# Substitutions in a minibinder against a four-helix bundle protein

The target is a four-helix bundle protein from the Microgenomates group, or possibly one domain of it. Its site is mostly helical and mixes aromatic, aliphatic and charged side chains.

Target sequence: MQKLVSGYRNLIVWKEAKKLTVLVYELTEKFPRSEDFALKGQMRRAAVSIMSQMAEGWLRRSSKDKLRYLEIAEGSLLELESQGEVAREVKYWNENDYLRFDSQRAKVGYLLFRYKSKIGR

Starting binder, 69 residues: MSFFKRLFDNGKSDKEALDDYQKLVREVRKRAKKGESSESLVRLLMKKVGMSRSEAVSFLKGLKAEEKQ

Predicted complex (target, then binder):
Amino acid sequence: MQKLVSGYRNLIVWKEAKKLTVLVYELTEKFPRSEDFALKGQMRRAAVSIMSQMAEGWLRRSSKDKLRYLEIAEGSLLELESQGEVAREVKYWNENDYLRFDSQRAKVGYLLFRYKSKIGR
Amino acid sequence: MSFFKRLFDNGKSDKEALDDYQKLVREVRKRAKKGESSESLVRLLMKKVGMSRSEAVSFLKGLKAEEKQ
């Protein structure tokens, strides 16, 4: 019972994706209101999607199905990576903001790679 | 789910993954300080860790960002 209800929440990759999501919300708060339904909304949606897809995949019974959801999560992470580069290039983020974002993004990327590798064995 | 995968539930493999991340970060930074090129490091990650090329490039980019902080 406890494992099924909270299983994905114990995954280190999910915990780090949550930290990334919270960081994205923090760092996009200062975006101009013109971005509310553009870059800001898109980045927040991509970040939340990483977490949701991991939770969906965790509930699947087959490794093939689990990997399909984890690939969707990986796609959202790559989308977020590109969007973070835009935020830097248009000067919504200074260099320190971008470095905080991209270092946490890379950690999630590594952990997602490791989790996918474990499922695919 | 295999028996061994069930045995690693509840964070045992998670701790190993974090430990491996830290070791990998340290190794990559050591090689970069010795002058290894970004392409050489990409190939190392692909060969030794099993990353795809895109995964390796993204990983290195994030490490360079963290290093500059």
């Amino acid at each position: 019972m406890q494992k099924l209800v909270s299983g994905y929440r114990n995954l280190i990759v999910w915990k780090e994706a949550k930290k990334l999501t919270v960081l994205v919300y923090e760092l996009t708060e200062k975006f101009p209101r013109s971005e509310d339904f553009a870059l800001k909304g898109q980045m927040r949606r991509a970040a939340v999607s990483i977490m949701s897809q991991m939770a969906e995949g965790w509930l699947r019974r087959s490794s093939k199905d689990k990997l399909r959801y984890l690939e969707i999560a990986e796609g959202s992470l790559l989308e977020l990576e590109s969007q973070g580069e835009v935020a830097r290039e248009v000067k919504y983020w200074n260099e320190n903001d971008y470095l905080r974002f991209d270092s946490q993004r890379a950690k999630v990327g590594y952990l997602l790679f490791r989790y996918k590798s474990k499922i695919g064995r | 789910m295999s028996f061994f995968k069930r045995l690693f539930d509840n964070g045992k493999s998670d701790k190993e993954a974090l430990d491996d991340y830290q070791k990998l970060v340290r190794e990559v930074r050591k090689r970069a300080k010795k002058g290894e090129s970004s392409e050489s490091l990409v190939r190392l990650l692909m060969k030794k860790v099993g990353m795809s090329r895109s995964e390796a490039v993204s990983f290195l980019k994030g490490l360079k960002a963290e290093e500059k902080q």

Nothing here is measured: all structures and outcomes are computed. Each trial alters the incumbent, the best binder design so far.

## Trial 1: Q22H and V49E

Problem: Binder Q22 in helix 2 has no steady partner, while V49 in helix 3 rests on target F113. What do Q22H and V49E do?

Solution: Computed binding goes up, and both are kept. H22 grazes target K107, and E49 hydrogen-bonds to Y110. Elsewhere, binder A17 meets target R114, and binder S58 gains a hydrogen bond to R105. The added bonds may help, but neither substitution is tested alone.

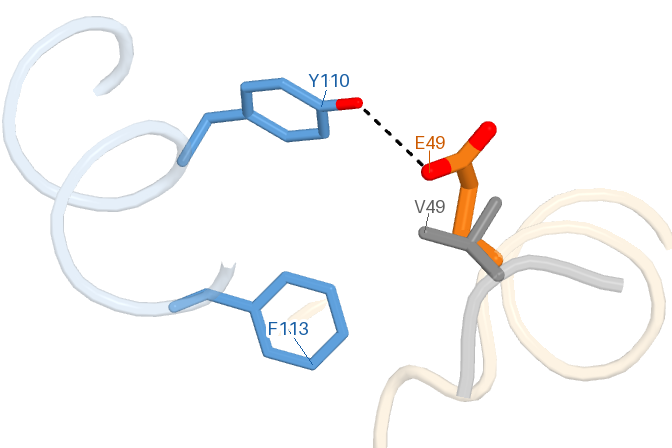
V49E beside target Y110 and F113, with the old side chain gray, the new one orange and target residues blue. Only one of the repeated predictions is pictured each time, with dashes for its possible hydrogen bonds; a bond that most other predictions lack is treated as absent in the text.

## Trial 2: A17F

Problem: Binder A17 in helix 2 lies against target R114. How does A17F fare?

Solution: It is favored by the calculation and joins the incumbent. F17 contacts target R114, Y115 and K118. Its ring probably covers nonpolar surface, including the arginine and lysine stems, beyond a methyl group's reach.

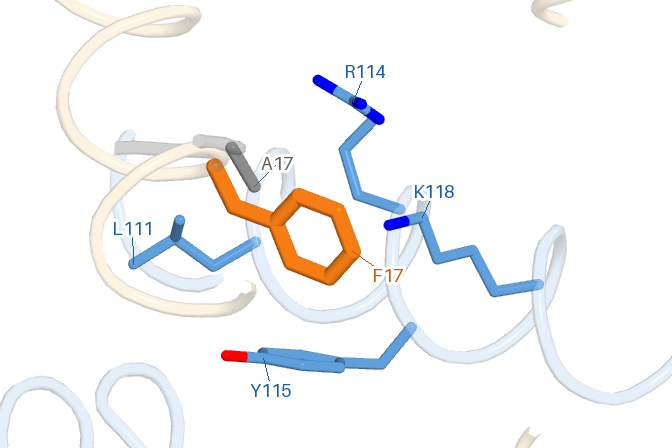
A17F with target L111, R114, Y115 and K118.

## Trial 3: A65N

Problem: Binder A65 in helix 4 touches target L99. What follows from A65N?

Solution: The prediction is about level, so the incumbent stays. The pose shifts, but N65 still touches L99, apparently finding no partner for its amide.

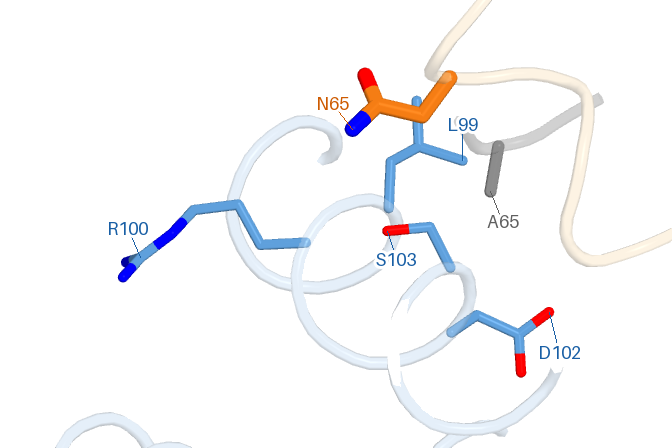
A65N near target L99, R100, D102 and S103.

## Trial 4: A65S

Problem: What if A65S places a hydroxyl at that same contact with target L99?

Solution: Again computed binding hardly moves, and alanine remains. S65 keeps the contact and hydrogen-bonds to target D102, perhaps only repaying the cost of shedding water.

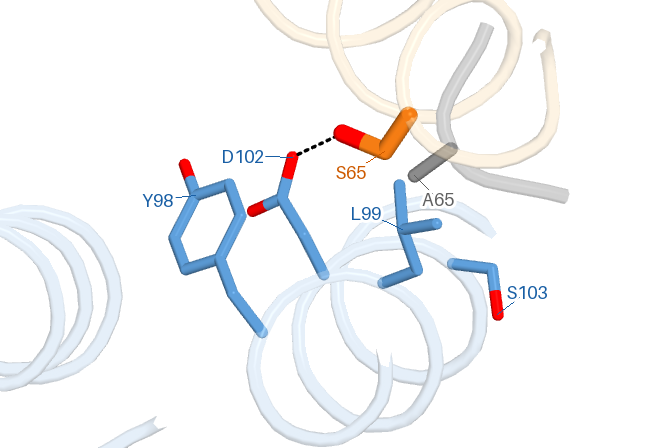
A65S near target Y98, L99, D102 and S103.

## Trial 5: R6H and E55I

Problem: Binder R6 in helix 1 lacks a lasting contact; E55 in helix 4 meets target F113 near the like-charged E74. What do R6H and E55I change?

Solution: The calculation shows no real preference, and neither is kept. In a shifted pose, H6 stays unengaged and I55 only brushes E74 and F113. Lost packing may offset relief from repulsion.

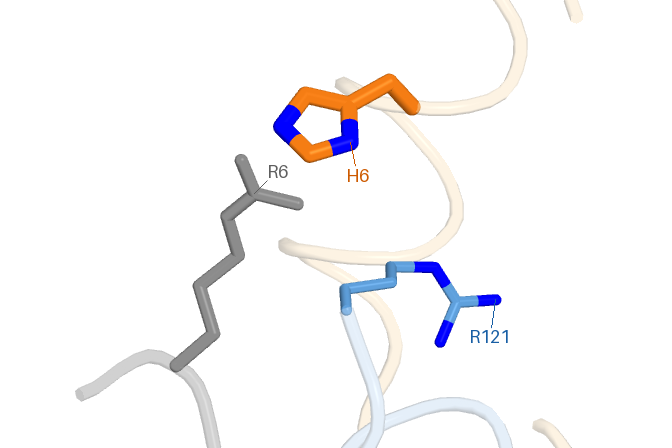
R6H and target R121, with the old binder laid onto the new pose.

## Trial 6: G62S and K68R

Problem: In binder helix 4, G62 skims target D102, S103, R105 and A106, while K68 contacts L99. How do G62S and K68R perform?

Solution: The modelled interaction gets far weaker, and both are dropped. S62 makes only glancing contacts, and R68 leaves L99. The binder shifts, losing contacts that include its K61 salt bridge to target E81. There may be too little room for a side chain at 62, though K68R could also contribute.

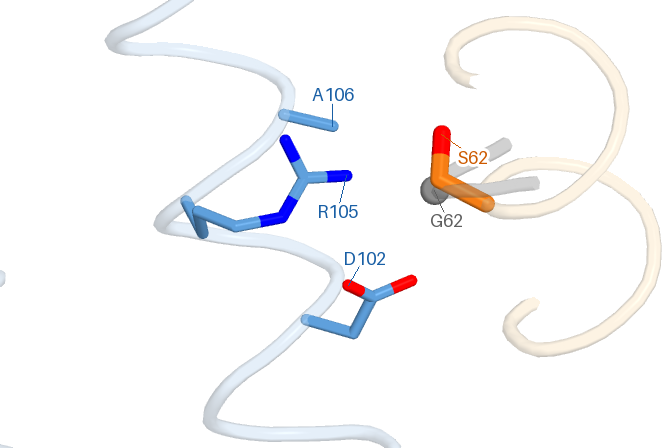
G62S facing target D102, R105 and A106.

## Trial 7: S13D and D14V

Problem: In binder helix 2, S13 grazes target K118; D14 contacts target L11 and I12 and hydrogen-bonds to the I12 backbone. What comes of S13D with D14V?

Solution: The pair comes out behind in the prediction and is discarded. D13 forms a salt bridge with K118, and V14 retains the packing but loses the hydrogen bond. That loss plausibly outweighs the new bridge.

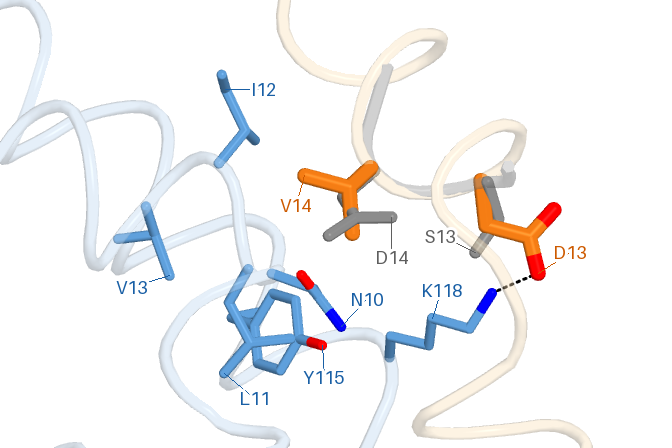
D14V and S13D with target L11, I12, Y115 and K118.

## Trial 8: L24V and M51A

Problem: Binder L24 in helix 2 leans on target Y110, and the loop residue M51 spans Y110 and F113. What happens with L24V and M51A?

Solution: Computed binding goes down sharply, so the incumbent stands. The pose moves; V24 still reaches Y110, but A51 retains only F113. The shorter side chains probably leave this aromatic patch poorly covered.

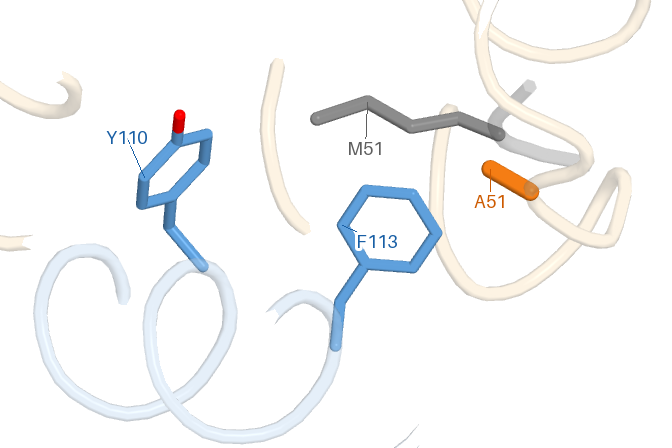
M51A beside target Y110 and F113.

## Trial 9: L18F and E55R

Problem: Binder L18 in helix 2 contacts target I12 and L111, while E55 sits on F113 near E74. Where do L18F and E55R lead?

Solution: They are disfavored by the calculation and set aside. Yet F18 adds target E16, R55 keeps F113 and forms a salt bridge with E74, and binder K15 reaches I12. These contacts do not explain the result.

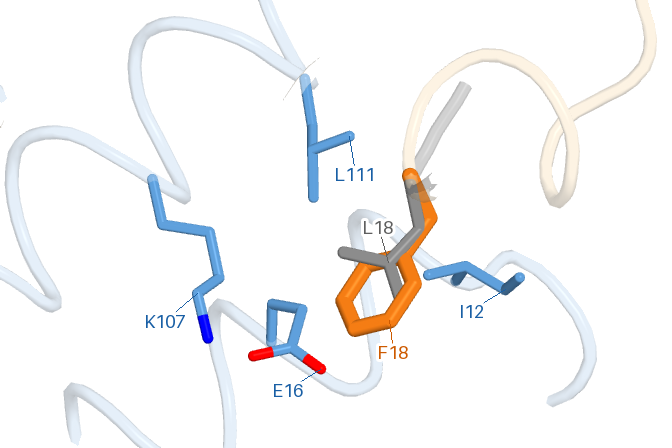
L18F among target I12, E16, K107 and L111.

## Trial 10: G62R

Problem: Binder G62 lightly touches the target helix around D102 and A106. What does G62R do alone?

Solution: The variant is expected to be a much weaker binder, so glycine stays. R62 contacts target D102, S103 and A106 and forms a salt bridge with D102, but lies near positive R105. In the shifted pose, binder M51 and E55 lose target F113, and binder S58 loses its bond to E81. Crowding, also suspected with serine, seems likely.

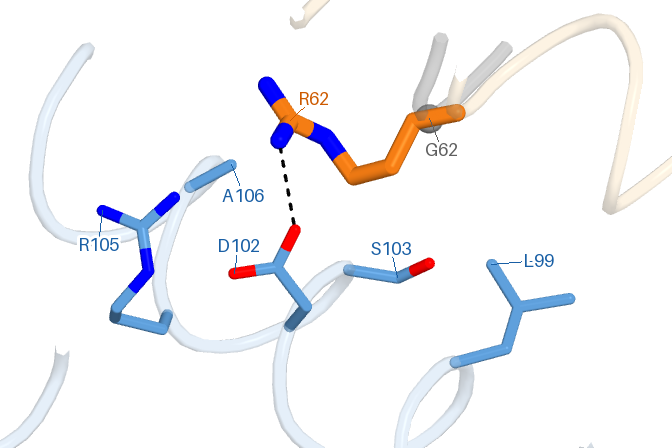
G62R with target D102, S103, R105 and A106, the old binder overlaid on the new pose.

## Trial 11: D14A and G62L

Problem: Binder D14 bonds to the target's I12 backbone, and G62 lies by A106. What is the effect of D14A with G62L?

Solution: The pair falls far behind in the prediction and is dropped. No reliable pose emerges, so the new contacts are unknown. Removing a hydrogen-bond acceptor and crowding position 62 could both matter.

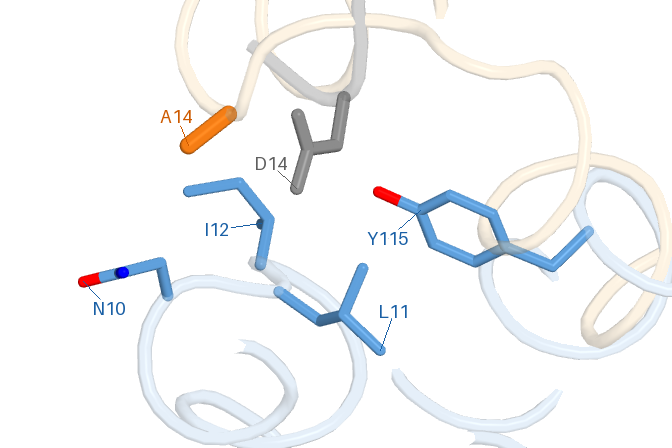
D14A near target N10, L11, I12 and Y115, with the variant laid onto the earlier pose.

## Trial 12: E55Q and E66G

Problem: In binder helix 4, E55 touches target F113 near E74, and E66 rests on S103. How do E55Q and E66G compare with the incumbent?

Solution: The modelled interaction gets stronger, and both carry forward. Q55 holds F113, while G66 scarcely reaches S103. Glutamine plausibly removes repulsion while preserving packing, although E66G may share the credit.

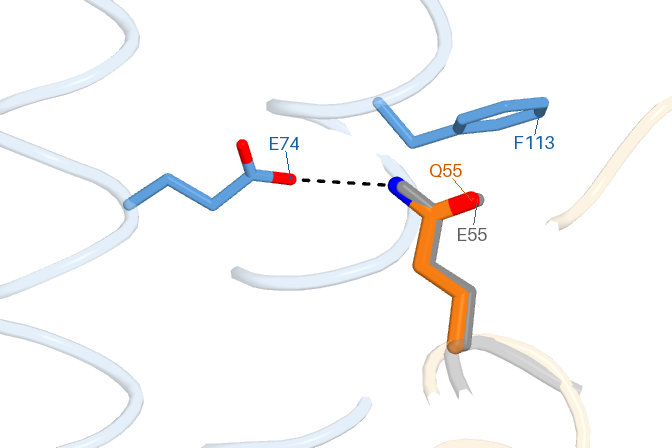
E55Q beside target E74 and F113.

## Trial 13: S2D and D14L

Problem: Binder S2, in a loop, has no regular partner; D14 contacts target L11 and I12. What results from S2D and D14L?

Solution: Computed binding goes down, and neither is retained. D2 remains unengaged. L14 touches target L11 and Y115 but loses I12. Like valine and alanine, leucine cannot accept the backbone hydrogen bond with its side chain, a likely shared cost.

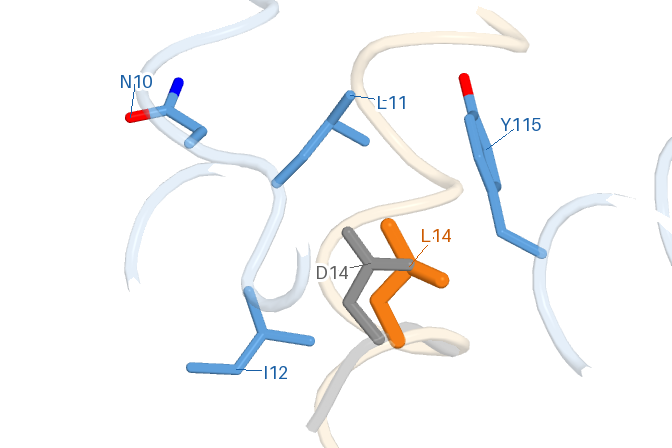
D14L with target N10, L11, I12 and Y115.

## Trial 14: K12N

Problem: Binder K12 in helix 2 makes no persistent target contact. Does K12N matter?

Solution: It comes out ahead in the prediction and is adopted. N12 meets target W58, while binder S13 gains a backbone hydrogen bond with target K118, and binder D14 bonds to the target's V13 backbone. The shorter, neutral side chain may let this region settle closer.

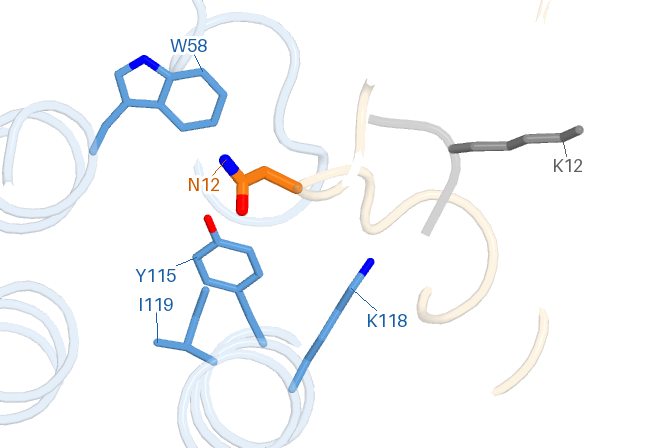
K12N with target W58, Y115, K118 and I119, the old binder overlaid on the new pose.

## Trial 15: Q55N and F59W

Problem: In binder helix 4, Q55 lies against target F113 and F59 against Y110. How do Q55N and F59W fare?

Solution: The calculation strongly disfavors them, leaving the incumbent in place. N55 loses F113 and merely brushes target E74; W59 keeps Y110 and adds A106. Asparagine may be too short, tryptophan too bulky, or both.

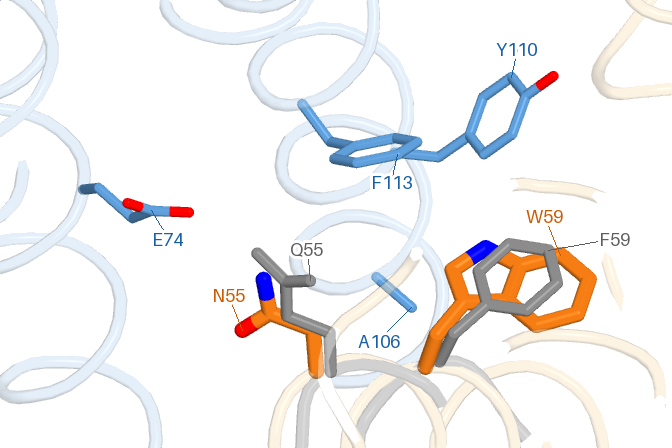
F59W and Q55N with target E74, A106, Y110 and F113.

## Trial 16: M51L

Problem: Binder M51 reaches from its loop to target Y110 and F113. What does M51L change?

Solution: Predicted binding is much the same, and methionine stays. L51 contacts only F113, but binder E49 now lies against Y110, possibly compensating.

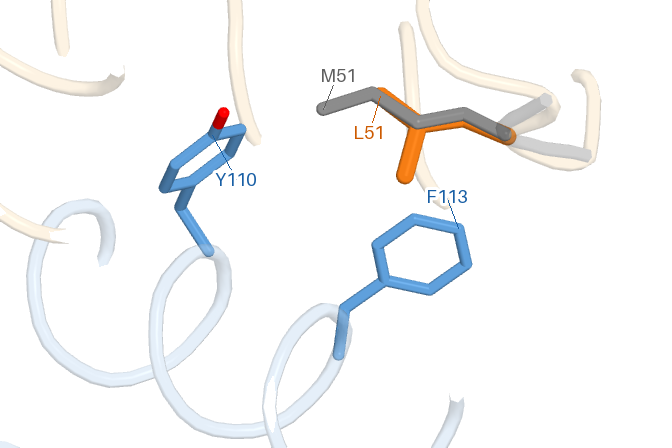
M51L beside target Y110 and F113.

## Trial 17: V57A and L63V

Problem: Neither V57 nor L63 in binder helix 4 steadily touches the target. What do V57A and L63V do?

Solution: The variant is expected to be a stronger binder and becomes the incumbent. Neither new residue engages the target. Binder Q69 gains target L99, while binder N12 loses W58 and S13 loses its bond to K118. The contacts offer no clear explanation; the binder's own packing may adjust.

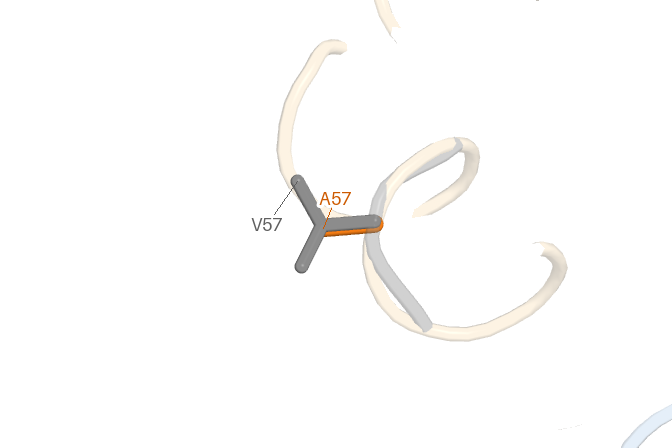
V57A, with no target residue close enough to draw.

## What the predictions favor

The best design comes from trial 17 and is far ahead of the start in the prediction. It carries K12N, A17F, Q22H, V49E, E55Q, V57A, L63V and E66G.

Final sequence: MSFFKRLFDNGNSDKEFLDDYHKLVREVRKRAKKGESSESLVRLLMKKEGMSRSQAASFLKGVKAGEKQ

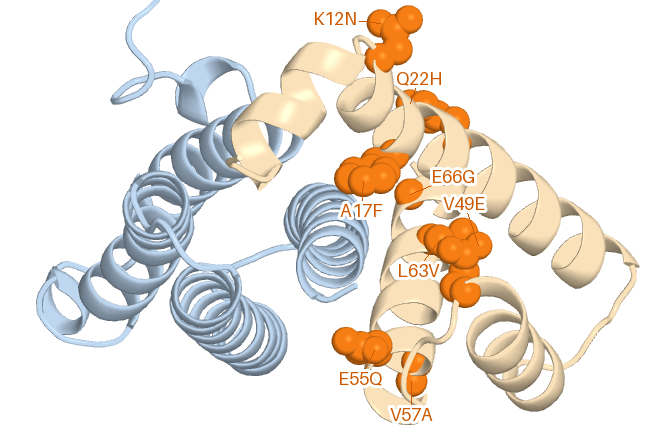
The final complex, with the target pale blue, the binder pale orange and side chains that differ from the start as orange spheres.

The predictions favor covering target Y110 and F113 with substantial nonpolar or aromatic side chains, here binder Y21, L24, M51 and F59, with leucine about as good at 51. At the edge of this patch, binder E49 supplies a hydrogen bond, and neutral Q55 reaches F113 without repelling target E74.

In binder helix 2, the calculation prefers an aromatic ring at 17 against target R114, Y115 and K118, and asparagine over lysine at 12. Aspartate at 14 appears worth keeping for its bond to the target backbone, though it is never replaced alone. Binder D20 pairs with target R114, binder S58 bonds to E81 and R105, and binder K61 meets the acidic E81, E85 and D102; none of these three binder positions is varied.

The predictions argue against replacing glycine at 62, shortening 24 and 51 together, or combining a shorter 55 with a bulkier 59. They favor preserving the existing fit over adding a salt bridge at its expense.